Interviewer: An arginine on a helix of the heme-degrading monooxygenase HmoA, from Pseudonocardiaceae, meets our antibody Fv through both a salt bridge and a hydrogen bond.

The target is: MDQNAGQDDGVTFINIFEIAREDVETFKVGWQQLAAIMAAAAGFRGAQLHEAVNDEARFQLVNIARWDSEQAWRDASTNPAMREAATRFGSDPSAPRPAQFPGLYRPTVAFTPES

The starting Fv is: VH: QVQLVQSGAEVKKPGASVKVSCKASGYSFTLYYIHWVRQAPGQGLEWVGWIDPYNGKTFYAQKFRGRVTMTRDTSISTAYMELSRLRSDDTAVYYCARFDFNFGPENFDYWGRGTLVTVSS VL: QAVLTQPPSVSGAPGQRVTISCTGSSSKIGGGYNVHWYQQLPGTAPKLLIYGNKQRPSGVPDRFSGSKSGTSASLAITGLQAEDEADYYCQSSDPSSFAAVFGGGTQLTVL

In silico complex, binder last:
């Protein structure tokens, strides 16, 4: 197998939402609309919104996304189409807007199942 | 806890410059813009401009263009605002504030305590 | 130029309801953009009170509420208390440039 010397493993964007359980389904609809715009952006590798398995967790939603680079994520986040959509989403008085705790991470230590 | 800790009060003469600092802690400094907002004695809030700490990009209110410079040092999570050619009507408290633009509303969720800059002859 | 217009002062007795309006000039910032509200107690920095037109940050009592209709936003305070005496500012931002604008501020007096 060929090795890809110096290949960047990209970055992981994690956003954690403090949201009431009853607002989760409505938030997921709005999130999907924004995610579709992000999915068309250069450098996007994928995203998955994770829902808490029960109502005991303080943070009921976690988004985990993969990007080619920090710059790719920032370019997508400031893209005019994304910004227009985010403004429209934020202007909807029925839409929940939870507290958010975003961060960008690089992969570091990993463990995989033994073969 | 998110904190924005600003430098201490400054007294300056007309024509001088001032550089105010804003040290951030408790969050990922490069993920949020820092805006600067000033308030003259007995007056309302006046927006000065912003800096993107990730790349150093800035945007200034028209009134301050040519006199204000915003910079940052990501190694110490600190933003700076420098205002030059000071005049007496620049006397104000200068606030830094964290600006949230991610997937949500564009608001200022955390503020520094302010830095009083007094310009007098 | 984009302008957010607030009444310069409002007053109310303890226990009463007061409202503070924030009206956009003709246009872009007031016409669909989010409106946020800040409370500034005497001698202190502004503090986020309402964001995204109606959302309350953790720790803000539910007697504070926000609403928006068309180019106008409103902050309502019910069960008015002496500690509510402060200056209140609305704010909005241009989503393309992130340029911010504040209303002129409203001084709330508790009688």
């Amino acid at each position: 197998m060929d090795q890809n010397a110096g290949q960047d493993d990209g970055v992981t964007f994690i956003n954690i939402f403090e949201i009431a359980r009853e607002d989760v389904e409505t938030f997921k609809v709005g999130w999907q609309q924004l995610a579709a715009i992000m999915a068309a952006a250069a450098g996007f590798r994928g995203a998955q919104l994770h829902e808490a398995v029960n109502d005991e967790a303080r943070f009921q939603l976690v988004n985990i996304a993969r990007w080619d680079s920090e710059q790719a994520w920032r370019d997508a986040s400031t893209n005019p189409a994304m910004r227009e959509a985010a403004t429209r989403f934020g202007s909807d008085p029925s839409a929940p807007r939870p507290a958010q705790f975003p961060g960008l991470y690089r992969p570091t230590v990993a463990f995989t199942p033994e073969s | 806890q998110v904190q924005l800790v600003q430098s201490g009060a400054e007294v300056k003469k007309p024509g001088a410059s001032v550089k105010v600092s804003c040290k951030a802690s408790g969050y990922s400094f490069t993920l949020y813009y820092i805006h600067w907002v000033r308030q003259a004695p007995g007056q309302g809030l006046e927006w000065v401009g912003w800096i993107d700490p990730y790349n150093g990009k800035t945007f200034y209110a028209q009134k301050f263009r040519g006199r204000v410079t915003m910079t940052r040092d990501t190694s110490i999570s600190t933003a700076y605002m420098e205002l030059s050619r000071l005049r007496s009507d620049d006397t104000a408290v200068y606030y830094c504030a964290r600006f949230d633009f991610n997937f949500g509303p564009e608001n200022f969720d955390y503020w520094g305590r302010g830095t009083l800059v007094t310009v007098s002859s | 130029q984009a302008v957010l217009t607030q009444p310069p002062s409002v007053s109310g007795a303890p226990g009463q309801r007061v409202t503070i309006s924030c009206t956009g000039s003709s246009s872009k910032i007031g016409g669909g953009y989010n409106v946020h509200w800040y409370q500034q107690l005497p001698g202190t920095a502004p503090k986020l009170l309402i964001y995204g037109n109606k959302q309350r940050p953790s720790g803000v009592p539910d007697r504070f509420s926000g609403s928006k209709s068309g180019t106008s936003a409103s902050l309502a305070i019910t069960g008015l208390q002496a500690e509510d005496e402060a200056d209140y500012y609305c704010q909005s931002s241009d989503p393309s440039s992130f340029a911010a604008v504040f209303g002129g501020g409203t001084q709330l007096t508790v009688l």

How should we read the candidates?

Designer: Structures and binding outcomes alike are computed, not measured. That arginine is Arg74. Target residues have no prefix, while H: and L: mark the antibody's heavy and light chains, each numbered sequentially.

Interviewer: H:Asp52 in CDR-H2 makes that salt bridge. What does H:Asp52→Gln do?

Designer: It is predicted to bind more weakly, and has no reliable pose. A neutral amide probably cannot replace the negative charge facing Arg74.

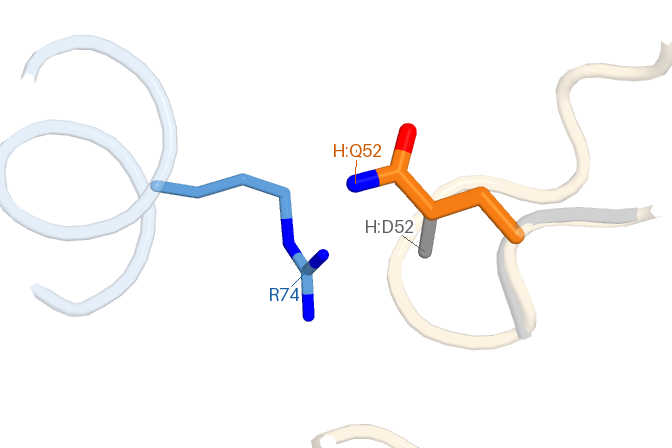
H:Asp52→Gln is overlaid on the earlier pose beside Arg74, with the old side chain gray, the new one orange and the target blue. In every panel, a dashed line is a polar contact in that particular model; only those that persist from model to model count as bonds in the text.

Interviewer: H:Asn102 in CDR-H3 only grazes Trp73, Gln100 and Pro102. What about H:Asn102→Phe?

Designer: Computed binding goes up sharply, making this the best design so far. The ring packs against all three, and its backbone hydrogen-bonds to Arg97. The pose shifts, adding contacts from H:Phe101 to Arg83 and H:Glu106 to Thr87. Phenylalanine likely fills a largely nonpolar space that asparagine leaves open.

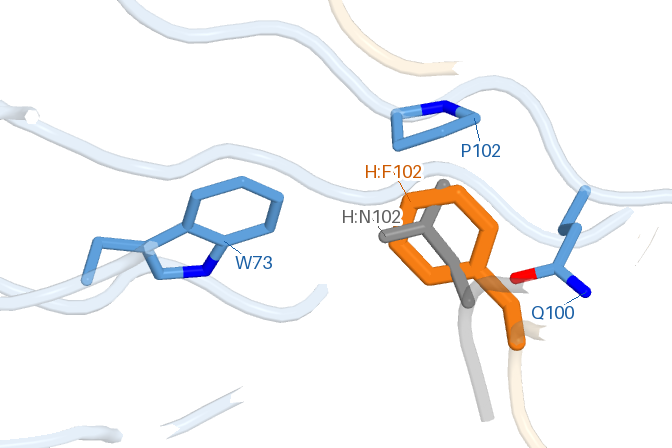
H:Asn102→Phe is shown with Trp73, Gln100 and Pro102.

Interviewer: In CDR-H1, the backbone of H:Thr30 hydrogen-bonds to Arg74. How does H:Thr30→Arg fare?

Designer: It ranks far worse than the best design so far and cannot be placed with confidence. A long, positive side chain may be hard to accommodate near Arg74.

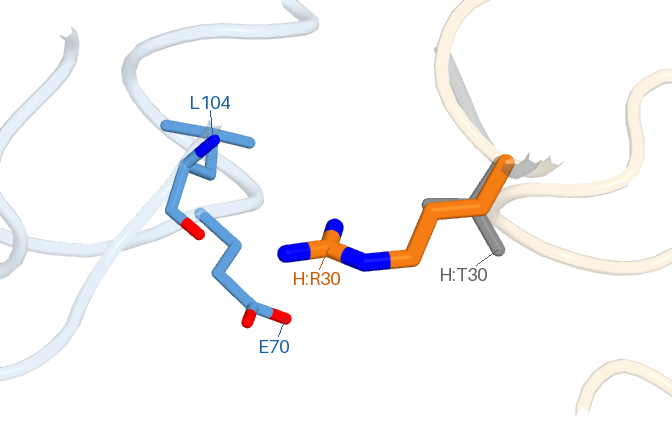
H:Thr30→Arg is overlaid on the earlier pose near Glu70 and Leu104.

Interviewer: L:Asn34 in CDR-L1 hydrogen-bonds to the backbone of Thr87. And L:Asn34→Tyr?

Designer: That mutation is expected to hurt. Tyrosine rests against Thr87 and Ser91, but both this position and H:Glu106 lose their hydrogen bonds to Thr87. New light-chain contacts with Asp92 and Thr78 apparently do not compensate.

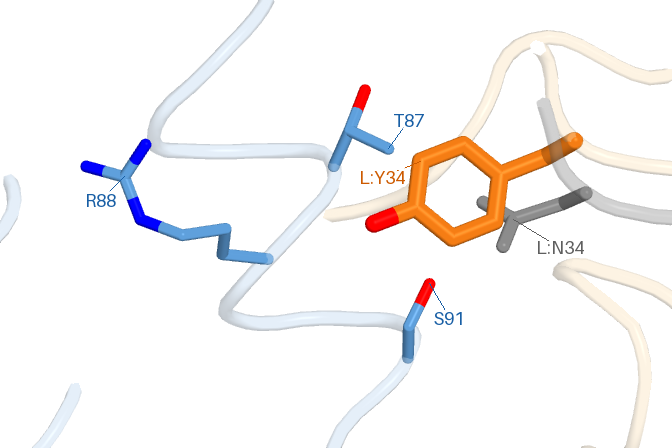
L:Asn34→Tyr appears with Thr87, Arg88 and Ser91.

Interviewer: Next come H:Gly104→Pro and L:Gln55→Arg together. The CDR-H3 glycine's backbone hydrogen-bonds to Ala86 and Arg97, while the CDR-L2 glutamine bonds to Gly90's backbone and touches Pro93.

Designer: The pair is predicted to bind worse. Both new residues lie against Arg97, and the arginine, though bonding to the Asp92 and Ala95 backbones, brings like charges together. H:Phe103 also loses contact with Phe17 and Phe27. Repulsion or a stiffened loop could be responsible.

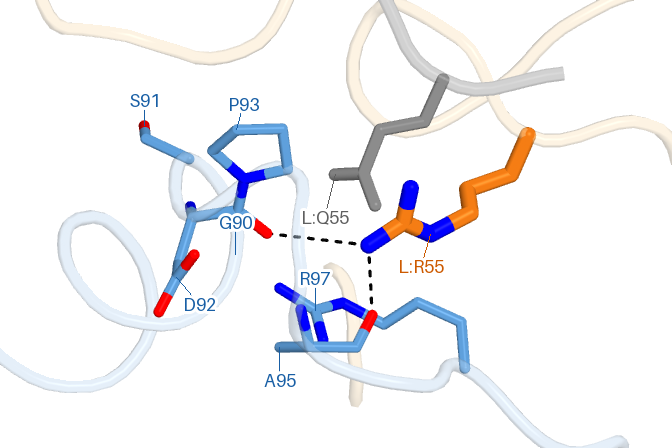
L:Gln55→Arg is shown with Gly90, Asp92, Pro93, Ala95 and Arg97.

Interviewer: H:Asn55 in CDR-H2 has no consistent target contact, and H:Pro105 in CDR-H3 rests on Gly90. What of H:Asn55→Met with H:Pro105→Ser?

Designer: This candidate ranks better and becomes the best design so far. Serine hydrogen-bonds to Arg97, methionine brushes Gln71, and the light chain gains contacts with Ser91 and Arg83. The added polar bonds may help, but neither mutation can be credited alone.

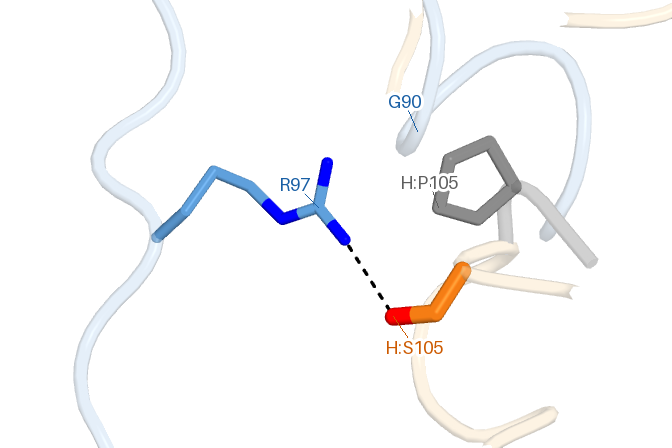
H:Pro105→Ser appears beside Gly90 and Arg97.

Interviewer: L:Lys54 in CDR-L2 lies against Pro93. What happens with L:Lys54→Tyr?

Designer: Computed binding drops steeply. The antibody sits differently, and tyrosine finds no lasting partner. Lysine's flexible chain or its charge may support the earlier arrangement.

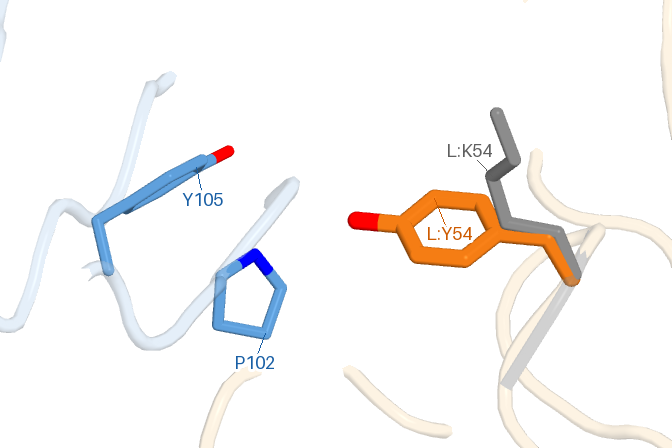
L:Lys54→Tyr is shown near Pro102 and Tyr105, with the old binder overlaid on the new pose.

Interviewer: Suppose L:Lys54→Tyr comes with L:Lys28→Tyr, at a CDR-L1 position with no regular target contact?

Designer: That also ranks far worse than the best design so far. The pose again differs, and neither tyrosine engages the target steadily, so the second mutation offers no rescue.

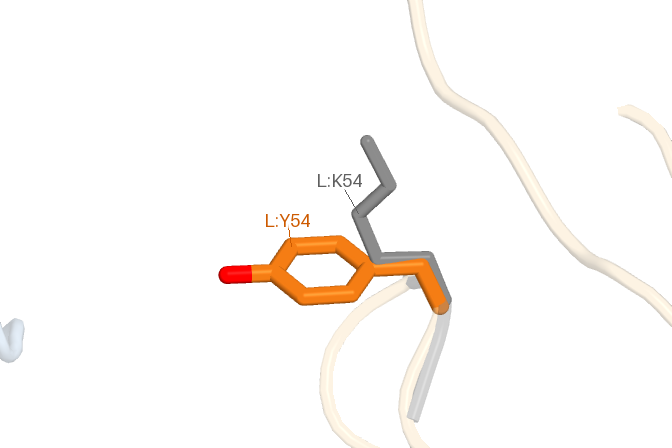
L:Lys54→Tyr is shown with the old binder overlaid on the new pose and no target residue close enough to draw.

Interviewer: H:Gly104 now skims Arg83, Ala86, Thr87, Gly90 and Arg97, and L:Gly52 in CDR-L2 just reaches Gly90. How about H:Gly104→Val plus L:Gly52→Arg?

Designer: They are predicted to bind more weakly. Valine packs against Ala86 and Thr87, the arginine presses against the like-charged Arg97, and the hydrogen bonds from H:Ser105 and H:Glu106 disappear. Crowding and repulsion are both plausible, and cannot be separated here.

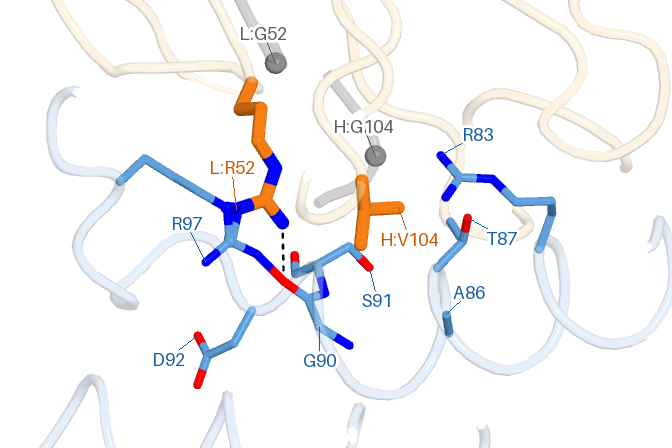
H:Gly104→Val and L:Gly52→Arg appear with Arg83, Ala86, Thr87, Gly90 and Arg97.

Interviewer: H:Ser105 hydrogen-bonds to Arg97. What does H:Ser105→Glu give?

Designer: It is expected to hurt badly, and no dependable pose emerges. Glutamate could in principle pair with arginine, but perhaps it is too long for this spot or repels the neighboring H:Glu106.

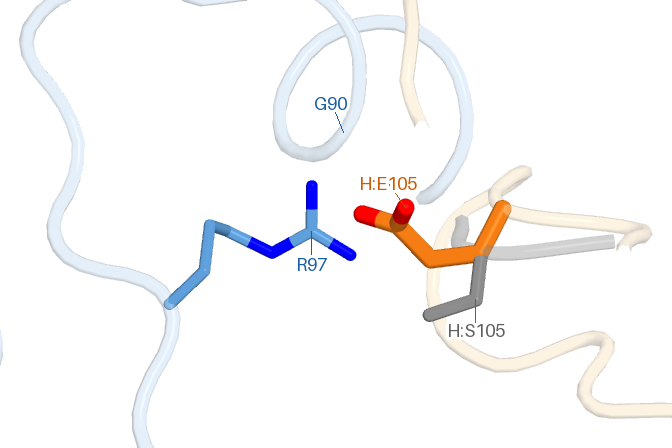
H:Ser105→Glu is overlaid on the earlier pose beside Gly90 and Arg97.

Interviewer: In CDR-H1, H:Leu31 nestles against Trp73, Pro102, Gly103 and Leu104, and H:Tyr32 against Pro102. What about H:Leu31→Ile with H:Tyr32→Leu?

Designer: Computed binding goes down. Isoleucine keeps those partners and adds Phe13, but the new leucine no longer holds Pro102, and L:Pro95 loses its bond to Arg83. The missing ring may be the cost, though this pair does not isolate it.

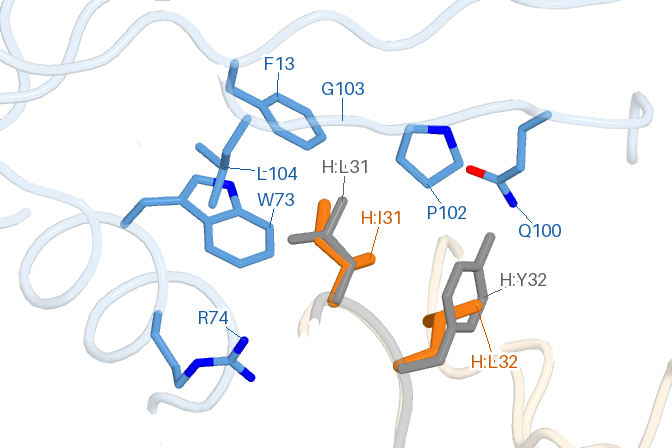
H:Leu31→Ile and H:Tyr32→Leu are shown with Phe13, Trp73, Pro102, Gly103 and Leu104.

Interviewer: And H:Leu31→Gly, on that same patch around Trp73?

Designer: It is predicted to bind far worse, with its placement left uncertain. Glycine has no side chain, so it presumably leaves that hydrophobic surface uncovered.

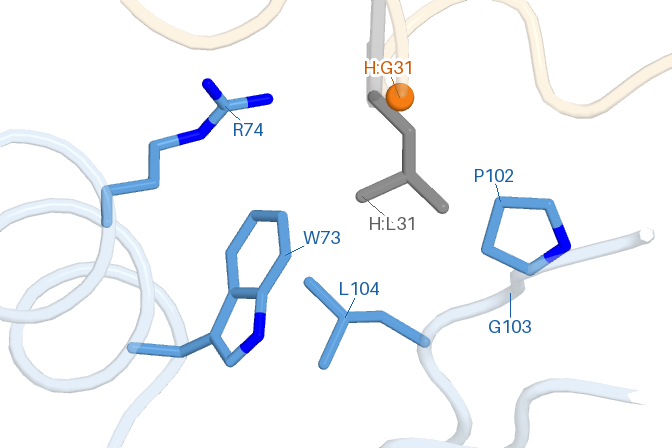
H:Leu31→Gly is overlaid on the earlier pose with Trp73, Pro102, Gly103 and Leu104.

Interviewer: What if H:Tyr32→Asn alone replaces the ring on Pro102?

Designer: The candidate ranks far worse. Like leucine, asparagine makes no stable contact there, which suggests that the aromatic ring supplies the reach and flat surface that suit Pro102.

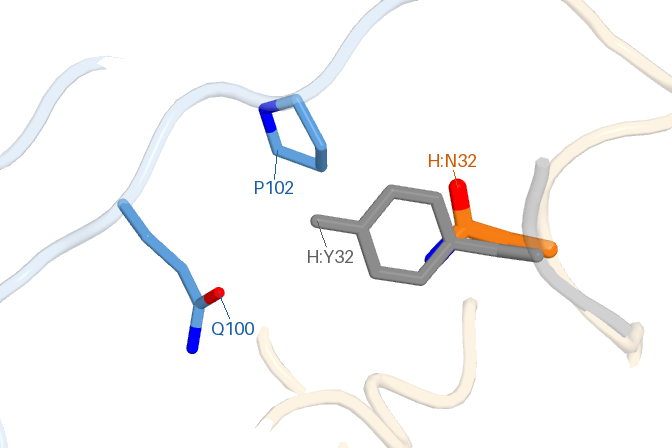
H:Tyr32→Asn appears with Gln100 and Pro102.

Interviewer: H:Tyr54 in CDR-H2 lies along Glu70, Gln71 and Arg74. How does H:Tyr54→Leu compare?

Designer: It is predicted to bind more tightly and is now the best design so far. Leucine keeps Glu70 and Arg74 and reaches Trp73 and Leu104. H:Tyr33 and H:Met55 close in on Arg74, although H:Ser105 loses its bond to Arg97. The smaller, branched side chain seems to fit this hydrophobic patch more snugly.

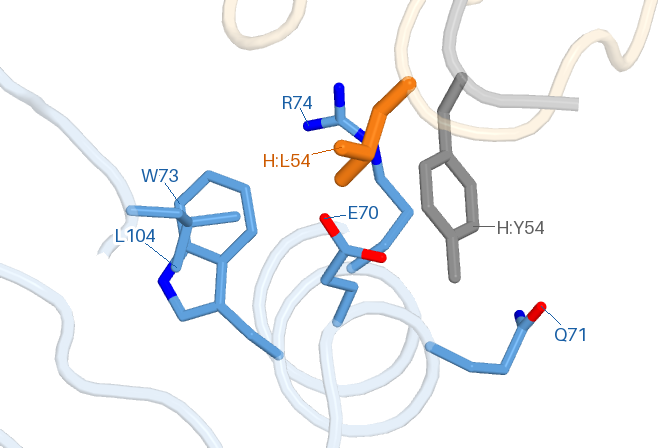
H:Tyr54→Leu is shown with Glu70, Gln71, Trp73, Arg74 and Leu104.

Interviewer: On that design, what does L:Lys54→Leu do at the Pro93 contact?

Designer: Computed binding falls a long way. As with tyrosine, the pose changes and the contact vanishes. Lysine's charge may matter, but its contacts alone do not explain so large an effect.

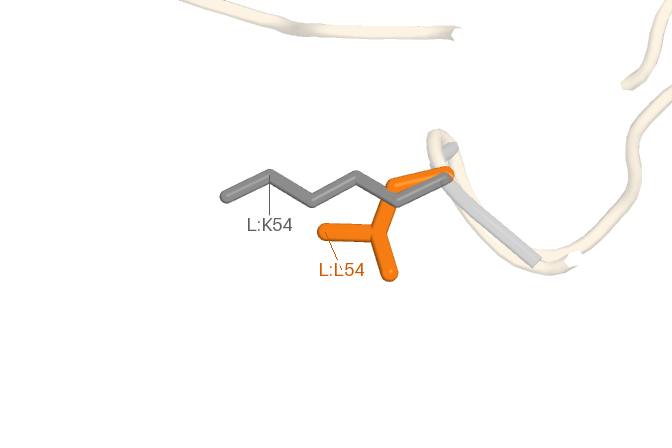
L:Lys54→Leu is shown with the old binder overlaid on the new pose and no target residue within drawing range.

Interviewer: Which design comes out on top?

Designer: The one carrying H:Tyr54→Leu, H:Asn55→Met, H:Asn102→Phe and H:Pro105→Ser. It ranks far better than the start, with a confidently predicted interface.

Its sequence is: VH: QVQLVQSGAEVKKPGASVKVSCKASGYSFTLYYIHWVRQAPGQGLEWVGWIDPLMGKTFYAQKFRGRVTMTRDTSISTAYMELSRLRSDDTAVYYCARFDFFFGSENFDYWGRGTLVTVSS VL: QAVLTQPPSVSGAPGQRVTISCTGSSSKIGGGYNVHWYQQLPGTAPKLLIYGNKQRPSGVPDRFSGSKSGTSASLAITGLQAEDEADYYCQSSDPSSFAAVFGGGTQLTVL

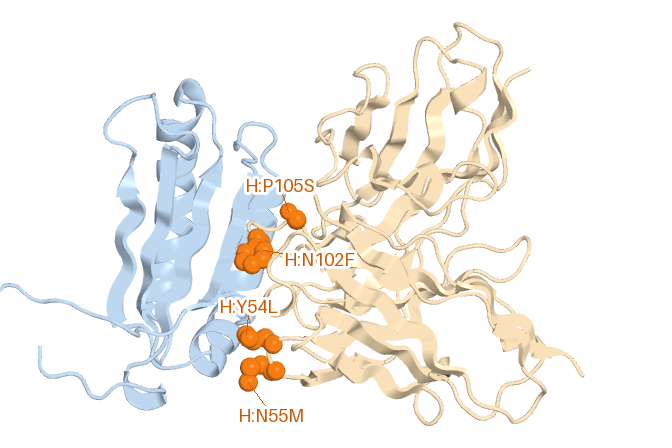
The whole final complex shows the target in pale blue and the binder in pale orange, with side chains that differ from the start as orange spheres.

Interviewer: So what does this target want from a binder?

Designer: The predictions favor hydrophobic cover over Trp73, Pro102 and Leu104, with aromatic rings at H:Phe102 and H:Tyr32 and aliphatic side chains at H:Leu31 and H:Leu54. H:Phe103, never varied, sits among Phe17, Phe27, Trp31, Leu34 and Phe89. Acids meet the arginines, H:Asp52 at Arg74 and the likewise unvaried H:Glu106 at Arg83.

They also favor keeping L:Lys54 by Pro93, compact side chains at H:Thr30, H:Ser105 and L:Asn34, and no new positive charge near Arg74. Replacing H:Gly104 while adding an arginine beside Arg97 looks best avoided, though either half could be to blame.